# Shaping an antibody against a DUF951 protein

The starting design is an antibody Fv modelled against a DUF951 domain-containing protein from Chloroflexota, with its binding loops spread over the target's strands and neighbouring helix and loops.

Target sequence: MQQPLHFALGDRLRMRKKHPCGSFDWEVVRIGADIGIVCERCGRRVLLPRSQVERRIKEILPRKVKTQDDFFKEE

Starting design: VH: QVQLVQSEAEVKKPGSSVKVSCKASGGTFSISTISWVRQAPGQGLEWMGGIINFFDATNYAQKFQGRVTITADKSTSTAYMELSSLRSEDTAVYYCARDSDGNRSYLYSPLAYWGQGTLVTVSS VL: DIQMTQSPSSLSASVGDRVTITCRASQSISSDLNWYQQKPGKAPKLLIYAASKLQSGVPSRFSGSGSGTDFTLTISSLQPEDFATYYCQQSWSLPWTFGQGTKVEIK

This is the structural model for those sequences.
């Protein structure tokens, strides 16, 4: 039985399958019952149930370094 | 220019199944999301389910879970919707619809392109 | 499932009138709301996406507004070709759901 993964906005997900644009990597842009992800190279967006995302991840990558603007938006 | 062409109208008996095809041209089928939406006579629009072609990921409205199967054949750029155990209330026009091509300005893909619809009539 | 309720169910208006159709979601959908136009015997046509963004090729007399639970489609000056049924649709969470439709008749 797989453990549930914790997703946060801005998490980077390496998928098992290569997108036709040449990238494996997707960014989490929505969290809820469904997870919104966007391809980091071509910007393609999809919304999937959490379990379908979990089955397709090869690994979770380090997040991008936050900027000062990112801090202001969070407040 | 994306175009979606659906299979012809069908007349079916209760208890049977129907499989409607939706052939896409233009755009990139392998990364598209295809939805199936039906409309009973005089009624509104009802989302049945969809497929995210890149992931081969299907999602169905609970009402249709267990009776609907959505598939795609990337080699022919064709999506399919099969509805089993047909009833008279399944008489409707069935549309396929597709999100816009990968435009970063969209947060979530609206149904930008629609097929012409396929009338399925279920009668005794 | 998120329920979408449109108001009114139908209306009659004259050419040149300003027409307002509302759509209410059963929970917040942020701005993930689309508007479609459907003429008899035709497939729906996307008008507005993301609550307020005009789809390419759609006349500027159409506009959308709102966020959260309450949304409005406005036709600033009704034209004869705007006789149609209009649907809102949420794309916040699966399953996607539509409002029941608003029929606009030209008087």
């Amino acid at each position: 039985m797989q453990q549930p993964l914790h997703f946060a906005l801005g998490d980077r997900l390496r998928m098992r399958k290569k997108h036709p644009c040449g990238s494996f990597d997707w960014e989490v842009v929505r969290i809820g019952a469904d997870i919104g992800i966007v391809c980091e190279r071509c910007g393609r967006r999809v919304l999937l149930p959490r379990s379908q995302v979990e089955r397709r991840i090869k690994e979770i990558l380090p997040r991008k370094v936050k900027t000062q603007d990112d801090f202001f938006k969070e407040e | 220019q994306v175009q979606l062409v659906q299979s012809e109208a069908e007349v079916k008996k209760p208890g049977s199944s129907v499989k409607v095809s939706c052939k896409a041209s233009g755009g990139t089928f392998s990364i598209s999301t295809i939805s199936w939406v039906r409309q009973a006579p005089g009624q509104g629009l009802e989302w049945m389910g969809g497929i995210i072609n890149f992931f081969d990921a299907t999602n169905y409205a609970q009402k249709f879970q267990g009776r609907v199967t959505i598939t795609a054949d990337k080699s022919t750029s064709t999506a399919y919707m099969e509805l089993s155990s047909l009833r008279s209330e399944d008489t409707a026009v069935y549309y396929c619809a597709r999100d816009s091509d990968g435009n970063r300005s969209y947060l979530y893909s609206p149904l930008a392109y629609w097929g012409q619809g396929t009338l399925v009539t279920v009668s005794s | 499932d998120i329920q979408m309720t449109q108001s009114p169910s139908s209306l009659s208006a004259s050419v040149g009138d300003r027409v307002t159709i509302t759509c209410r979601a059963s929970q917040s959908i942020s701005s993930d709301l689309n508007w479609y136009q459907q003429k008899p015997g035709k497939a729906p046509k996307l008008l507005i996406y993301a609550a307020s963004k005009l789809q390419s090729g759609v006349p500027s007399r159409f506009s959308g507004s709102g966020s959260g639970t309450d949304f409005t489609l406005t036709i600033s000056s009704l034209q004869p070709e705007d006789f149609a049924t209009y649907y809102c649709q949420q794309s916040w969470s699966l399953p996607w759901t539509f409002g029941q439709g608003t029929k606009v008749e030209i008087k």

Binder residues carry H: for the heavy chain or L: for the light chain, while target residues have no prefix. Numbering is sequential along each chain. All structures are computer models, and all effects on binding are predicted from them rather than measured.

CDR-H2 lays H:I52, H:F54 and H:F55 across a largely nonpolar surface that includes P20, W26, V46 and L48. Beside them, H:I31 meets the target loop at H19 and P20. Salt bridges join H:D99 to R44 and L:D32 to R30, while CDR-L3 reaches R30, D34, L47 and P49.

Each round is compared with the reference, the best design so far, which is initially this one.

## Round 1: L:W92G

Problem: What happens when L:W92G removes a large side chain from CDR-L3?

Solution: Predicted binding is about the same, and the reference stays. Glycine gives up the tryptophan's packing against R30 but keeps the backbone hydrogen bond to it, suggesting that the ring adds little.

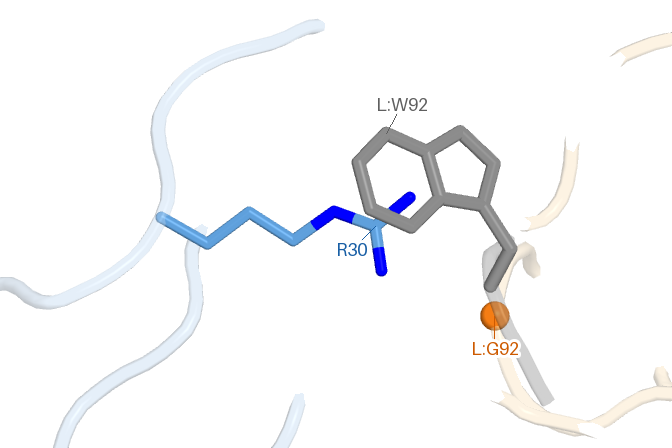
L:W92G beside R30, with the old side chain in gray, the new residue in orange and the target in blue. In every panel, a dashed line is a polar contact in that particular model; the text counts only contacts that most of the models share.

## Round 2: H:F54Q and H:Y106S

Problem: How does the design respond to H:F54Q in CDR-H2 together with H:Y106S in CDR-H3?

Solution: It is less likely to bind, by the model, and the pair is dropped. In the reference, H:F54 lies against W26 and the stretch from K17 to P20, while H:Y106 has a backbone hydrogen bond to R45. The variant cannot be placed reliably on the target. Lost aromatic surface is a plausible cause, but neither replacement can be singled out.

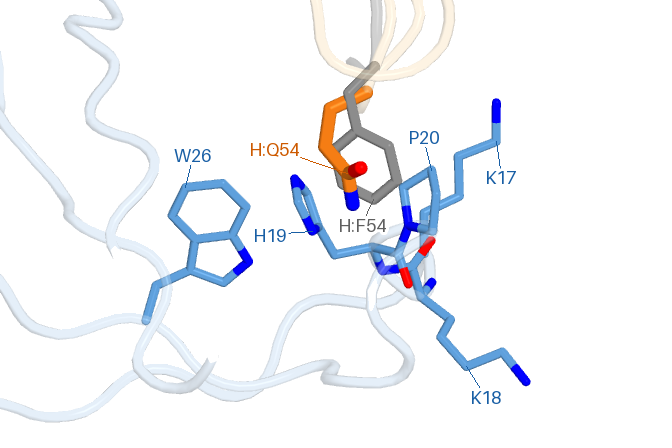
H:F54Q with target residues K17, K18, H19, P20 and W26.

## Round 3: H:I31D

Problem: What does H:I31D do by putting an acid in CDR-H1?

Solution: The model finds this design more likely to bind, and it becomes the reference. Isoleucine rests against H19 and P20 and has a backbone hydrogen bond to R44. Aspartate keeps that bond, adding a hydrogen bond to H19 and a salt bridge to R44. Elsewhere, H:D56 pairs with K17, while H:F54 and H:S100 lose backbone bonds. A small acid probably suits the histidine and arginine here better than a hydrocarbon does.

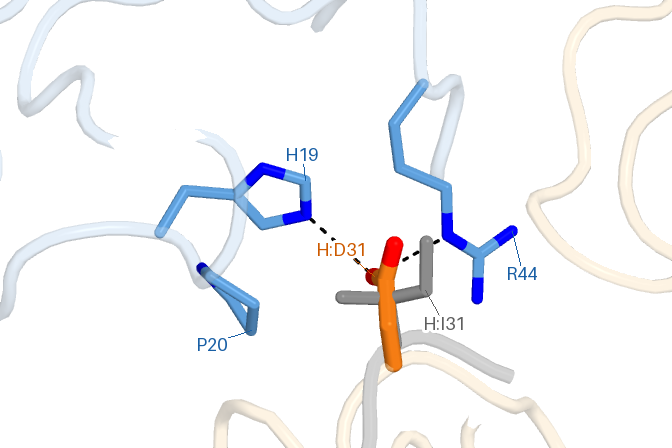
H:I31D with target residues H19, P20 and R44.

## Round 4: H:F55L

Problem: What follows when H:F55L trades a CDR-H2 ring for a branched chain?

Solution: The prediction hardly moves, so the reference stands. Phenylalanine reaches M15, W26, I37, V46, L48 and R56, whereas leucine retains only L48 and R56 and loses the backbone bond to R56. New contacts from H:L107 to R30 and G36 may compensate.

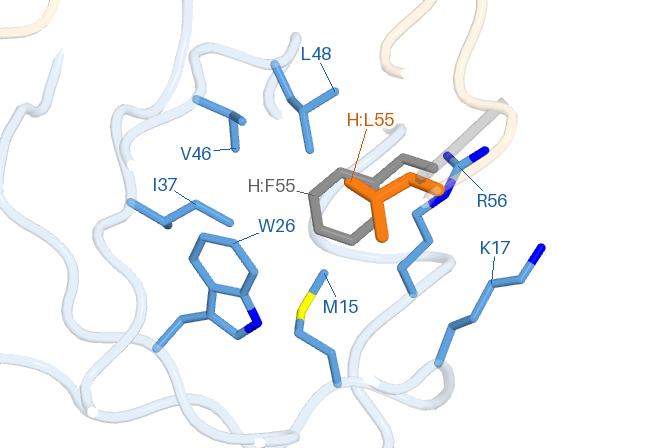
H:F55L among target residues including M15, W26, I37, L48 and R56.

## Round 5: H:Y106W

Problem: How does a larger ring fare in CDR-H3, with H:Y106W?

Solution: By the model, binding is about as likely as before, and tyrosine stays. Tyrosine leans against R45 in the current reference, while tryptophan only grazes it. That packing appears to matter little.

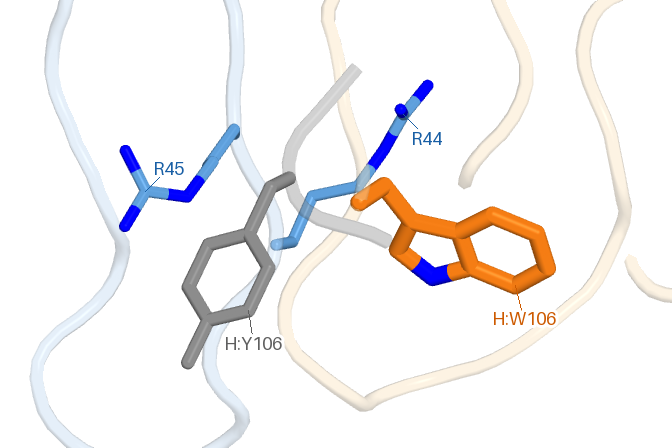
H:Y106W with target residues R44 and R45.

## Round 6: H:D99Y

Problem: What comes of exchanging a CDR-H3 acid for an aromatic through H:D99Y?

Solution: Binding becomes less likely in the model, so aspartate is retained. Its salt bridge to R44 disappears, and tyrosine finds no lasting contact. H:D101 pairs with R44 instead without rescuing the design, which suggests that the placement of the charge matters, or that tyrosine fits poorly.

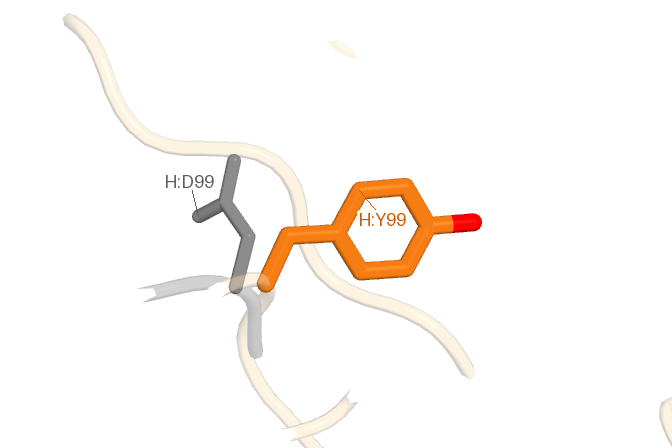
H:D99Y, with the old binder laid onto the new pose and no target residue close enough to draw.

## Round 7: H:F55L and H:T58A

Problem: What happens when H:F55L is combined with H:T58A, also in CDR-H2?

Solution: The model rates the pair level with the reference, which stays. Leucine again covers only L48 and R56, this time keeping the backbone bond to R56. Alanine preserves threonine's backbone hydrogen bond to Q52, an interaction that needs no particular side chain.

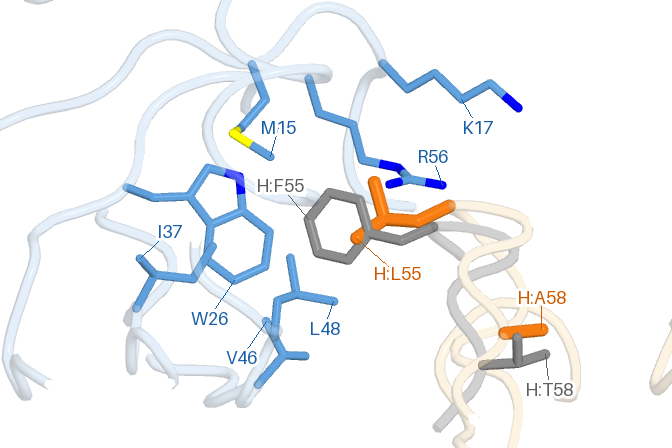
H:F55L and H:T58A with target residues including M15, W26, L48 and R56.

## Round 8: H:N53V and H:S109L

Problem: How do the nonpolar replacements H:N53V in CDR-H2 and H:S109L in CDR-H3 affect the design?

Solution: Together they make it more likely to bind, by the model, and both enter the reference. Neither position holds a steady target contact before or after. H:D31 regains P20 but loses its packing and backbone bond with R44, and the H:D56 bridge to K17 goes. These contacts do not explain the gain, though an effect on loop shape is possible.

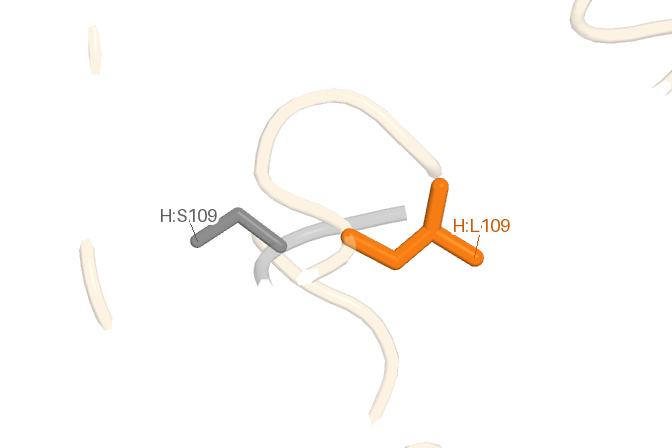
H:S109L, with no target residue near enough to draw.

## Round 9: H:F54Y and H:A57D

Problem: What results when H:F54Y and H:A57D add a hydroxyl and an acid to CDR-H2?

Solution: The design is far less likely to bind, by the model, and is set aside. In the reference, H:F54 nestles among H19, P20, W26, R44 and V46, and H:A57 brushes L48, Q52 and R56. No dependable pose emerges for the variant. The hydroxyl may crowd the ring's site, or the acid may be costly to bury near L48, but these effects cannot be separated.

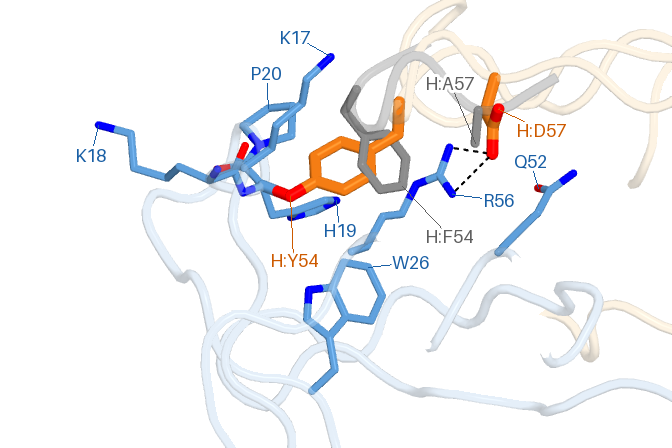
H:F54Y and H:A57D with target residues including H19, P20, W26, Q52 and R56.

## Round 10: H:Y108I and L:S93D

Problem: How does H:Y108I in CDR-H3 fare alongside L:S93D in CDR-L3?

Solution: The predicted chance of binding falls, and neither is kept. Isoleucine loses tyrosine's light contact with R45, V46 and L47. Where serine skims A33, D34 and L47, aspartate puts a negative charge beside D34. Repulsion, the missing ring or both could be responsible.

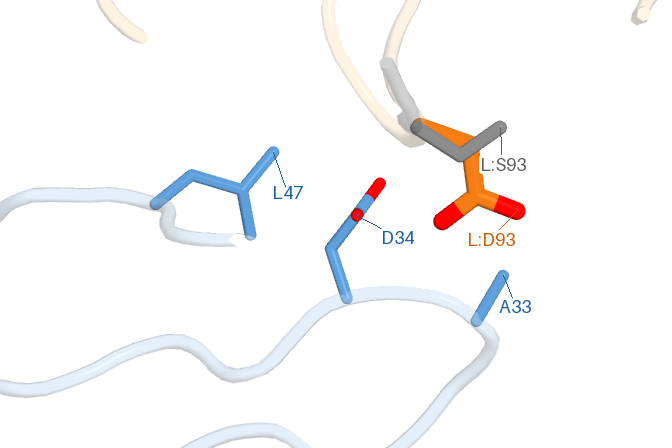
L:S93D with target residues A33, D34 and L47.

## Round 11: H:L107R

Problem: What does a positive charge do in CDR-H3, with H:L107R?

Solution: Modelled binding is essentially unchanged, so the reference holds. Leucine lies against R30 and R45, while arginine makes no persistent contact, perhaps avoiding their like charges. The leucine's packing seems dispensable.

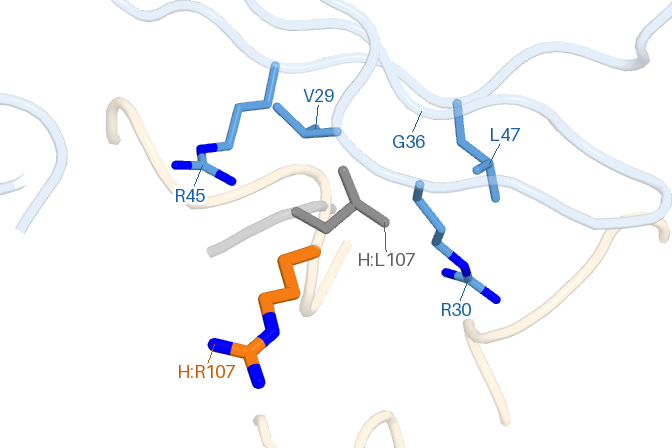
H:L107R with target residues V29, R30, G36, R45 and L47.

## Round 12: H:I52L

Problem: What happens when H:I52L moves a side-chain branch in CDR-H2?

Solution: The model judges the variant less likely to bind, and isoleucine remains. Both isomers contact V46 and L48, but their neighbours shift: H:F54 leaves V46 and picks up K17 and K18, while H:D31 trades packing against P20 for R44. Isoleucine's shape may help seat this whole cluster.

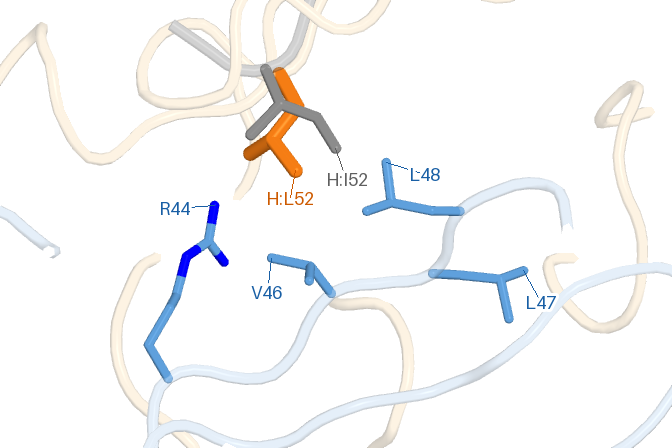
H:I52L with target residues R44, V46, L47 and L48.

## Round 13: H:S30I and H:N103P

Problem: What is the effect of H:S30I in CDR-H1 with H:N103P in CDR-H3?

Solution: This pair makes binding less likely, by the model, and is discarded. Isoleucine turns a glancing contact with P20 into a fuller one, and proline, like asparagine, scarcely reaches R45. Meanwhile H:D31 loses its P20 contact and its salt bridge to R44, though it regains the backbone bond. The lost bridge may explain the decline, but either replacement could be behind it.

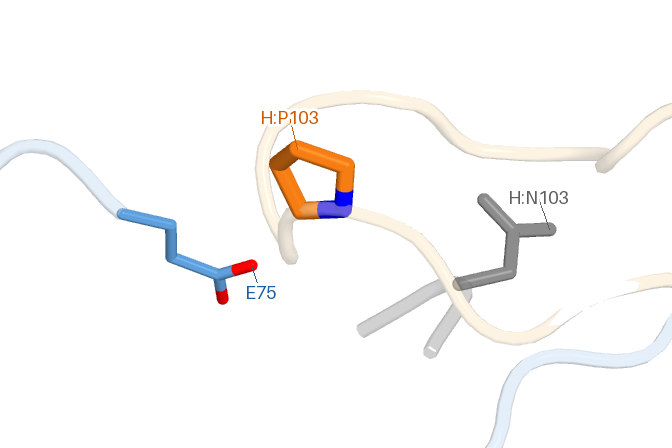
H:N103P with target residue E75, the old binder laid onto the new pose.

## Round 14: H:T58H and H:L107V

Problem: How does the design take H:T58H in CDR-H2 with H:L107V in CDR-H3?

Solution: It comes out about even in the prediction, leaving the reference in place. Histidine keeps the backbone bond to Q52, as alanine does. Valine contacts R45 and V46 where leucine contacts R30 and R45, and H:Y108 gains L47, apparently an equal trade.

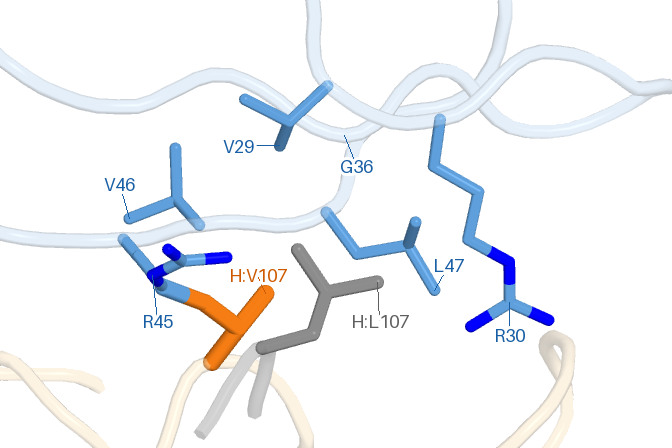
H:L107V with target residues including R30, R45, V46 and L47.

## Round 15: H:L107G and L:D32E

Problem: What follows from H:L107G in CDR-H3 together with L:D32E in CDR-L1?

Solution: By the model, this design is more likely to bind, and it becomes the reference. Glycine exchanges leucine's packing against R30 and R45 for a backbone hydrogen bond to R45, and H:Y108 settles against R45 too. Glutamate loses aspartate's salt bridge to R30 and finds no steady partner. Glycine may let the loop approach the target strand more closely, although neither replacement is tested alone.

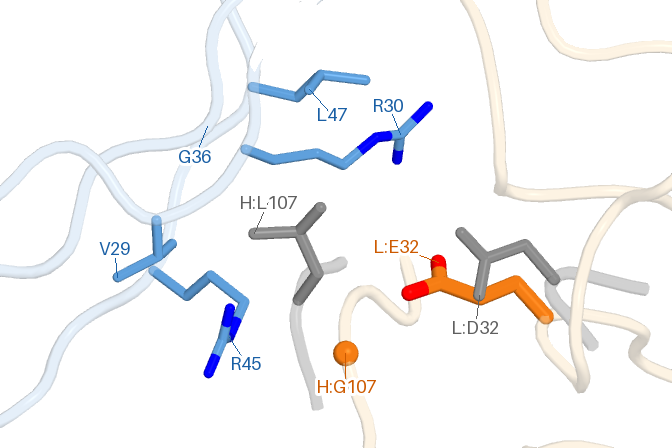
H:L107G and L:D32E with target residues V29, R30, G36, R45 and L47.

## What this target wants

The best design carries H:I31D, H:N53V, H:L107G, H:S109L and L:D32E. The model rates it far more likely to bind than the start, with moderate confidence in its interface.

Final design: VH: QVQLVQSEAEVKKPGSSVKVSCKASGGTFSDSTISWVRQAPGQGLEWMGGIIVFFDATNYAQKFQGRVTITADKSTSTAYMELSSLRSEDTAVYYCARDSDGNRSYGYLPLAYWGQGTLVTVSS VL: DIQMTQSPSSLSASVGDRVTITCRASQSISSELNWYQQKPGKAPKLLIYAASKLQSGVPSRFSGSGSGTDFTLTISSLQPEDFATYYCQQSWSLPWTFGQGTKVEIK

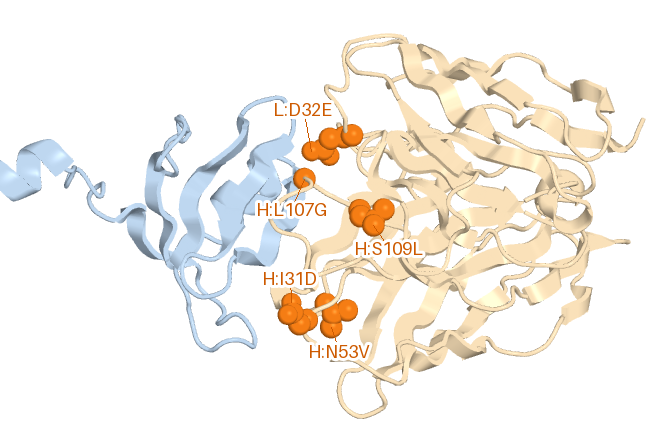
The final complex, with the target in pale blue, the binder in pale orange and side chains that differ from the start as orange spheres.

The predictions favor a nonpolar CDR-H2 over P20, W26, V46 and L48: isoleucine at H:52, phenylalanine at H:54, and phenylalanine or leucine at H:55. Beside it, they favor aspartates at H:31 and H:99 to pair with R44, with H:D31 also bonding to H19. They also favor H:V53 with H:L109, and H:G107 with L:E32, though only as tested pairs. H:58 and L:92, which bond through the backbone, tolerate quite different side chains.

The clearest changes to avoid are leucine at H:52 and tyrosine at H:99. Paired replacements also counsel caution about more polar side chains at H:54, acids at H:57 or beside the target's D34, loss of the H:Y108 ring, and changes that break the salt bridge between H:D31 and R44.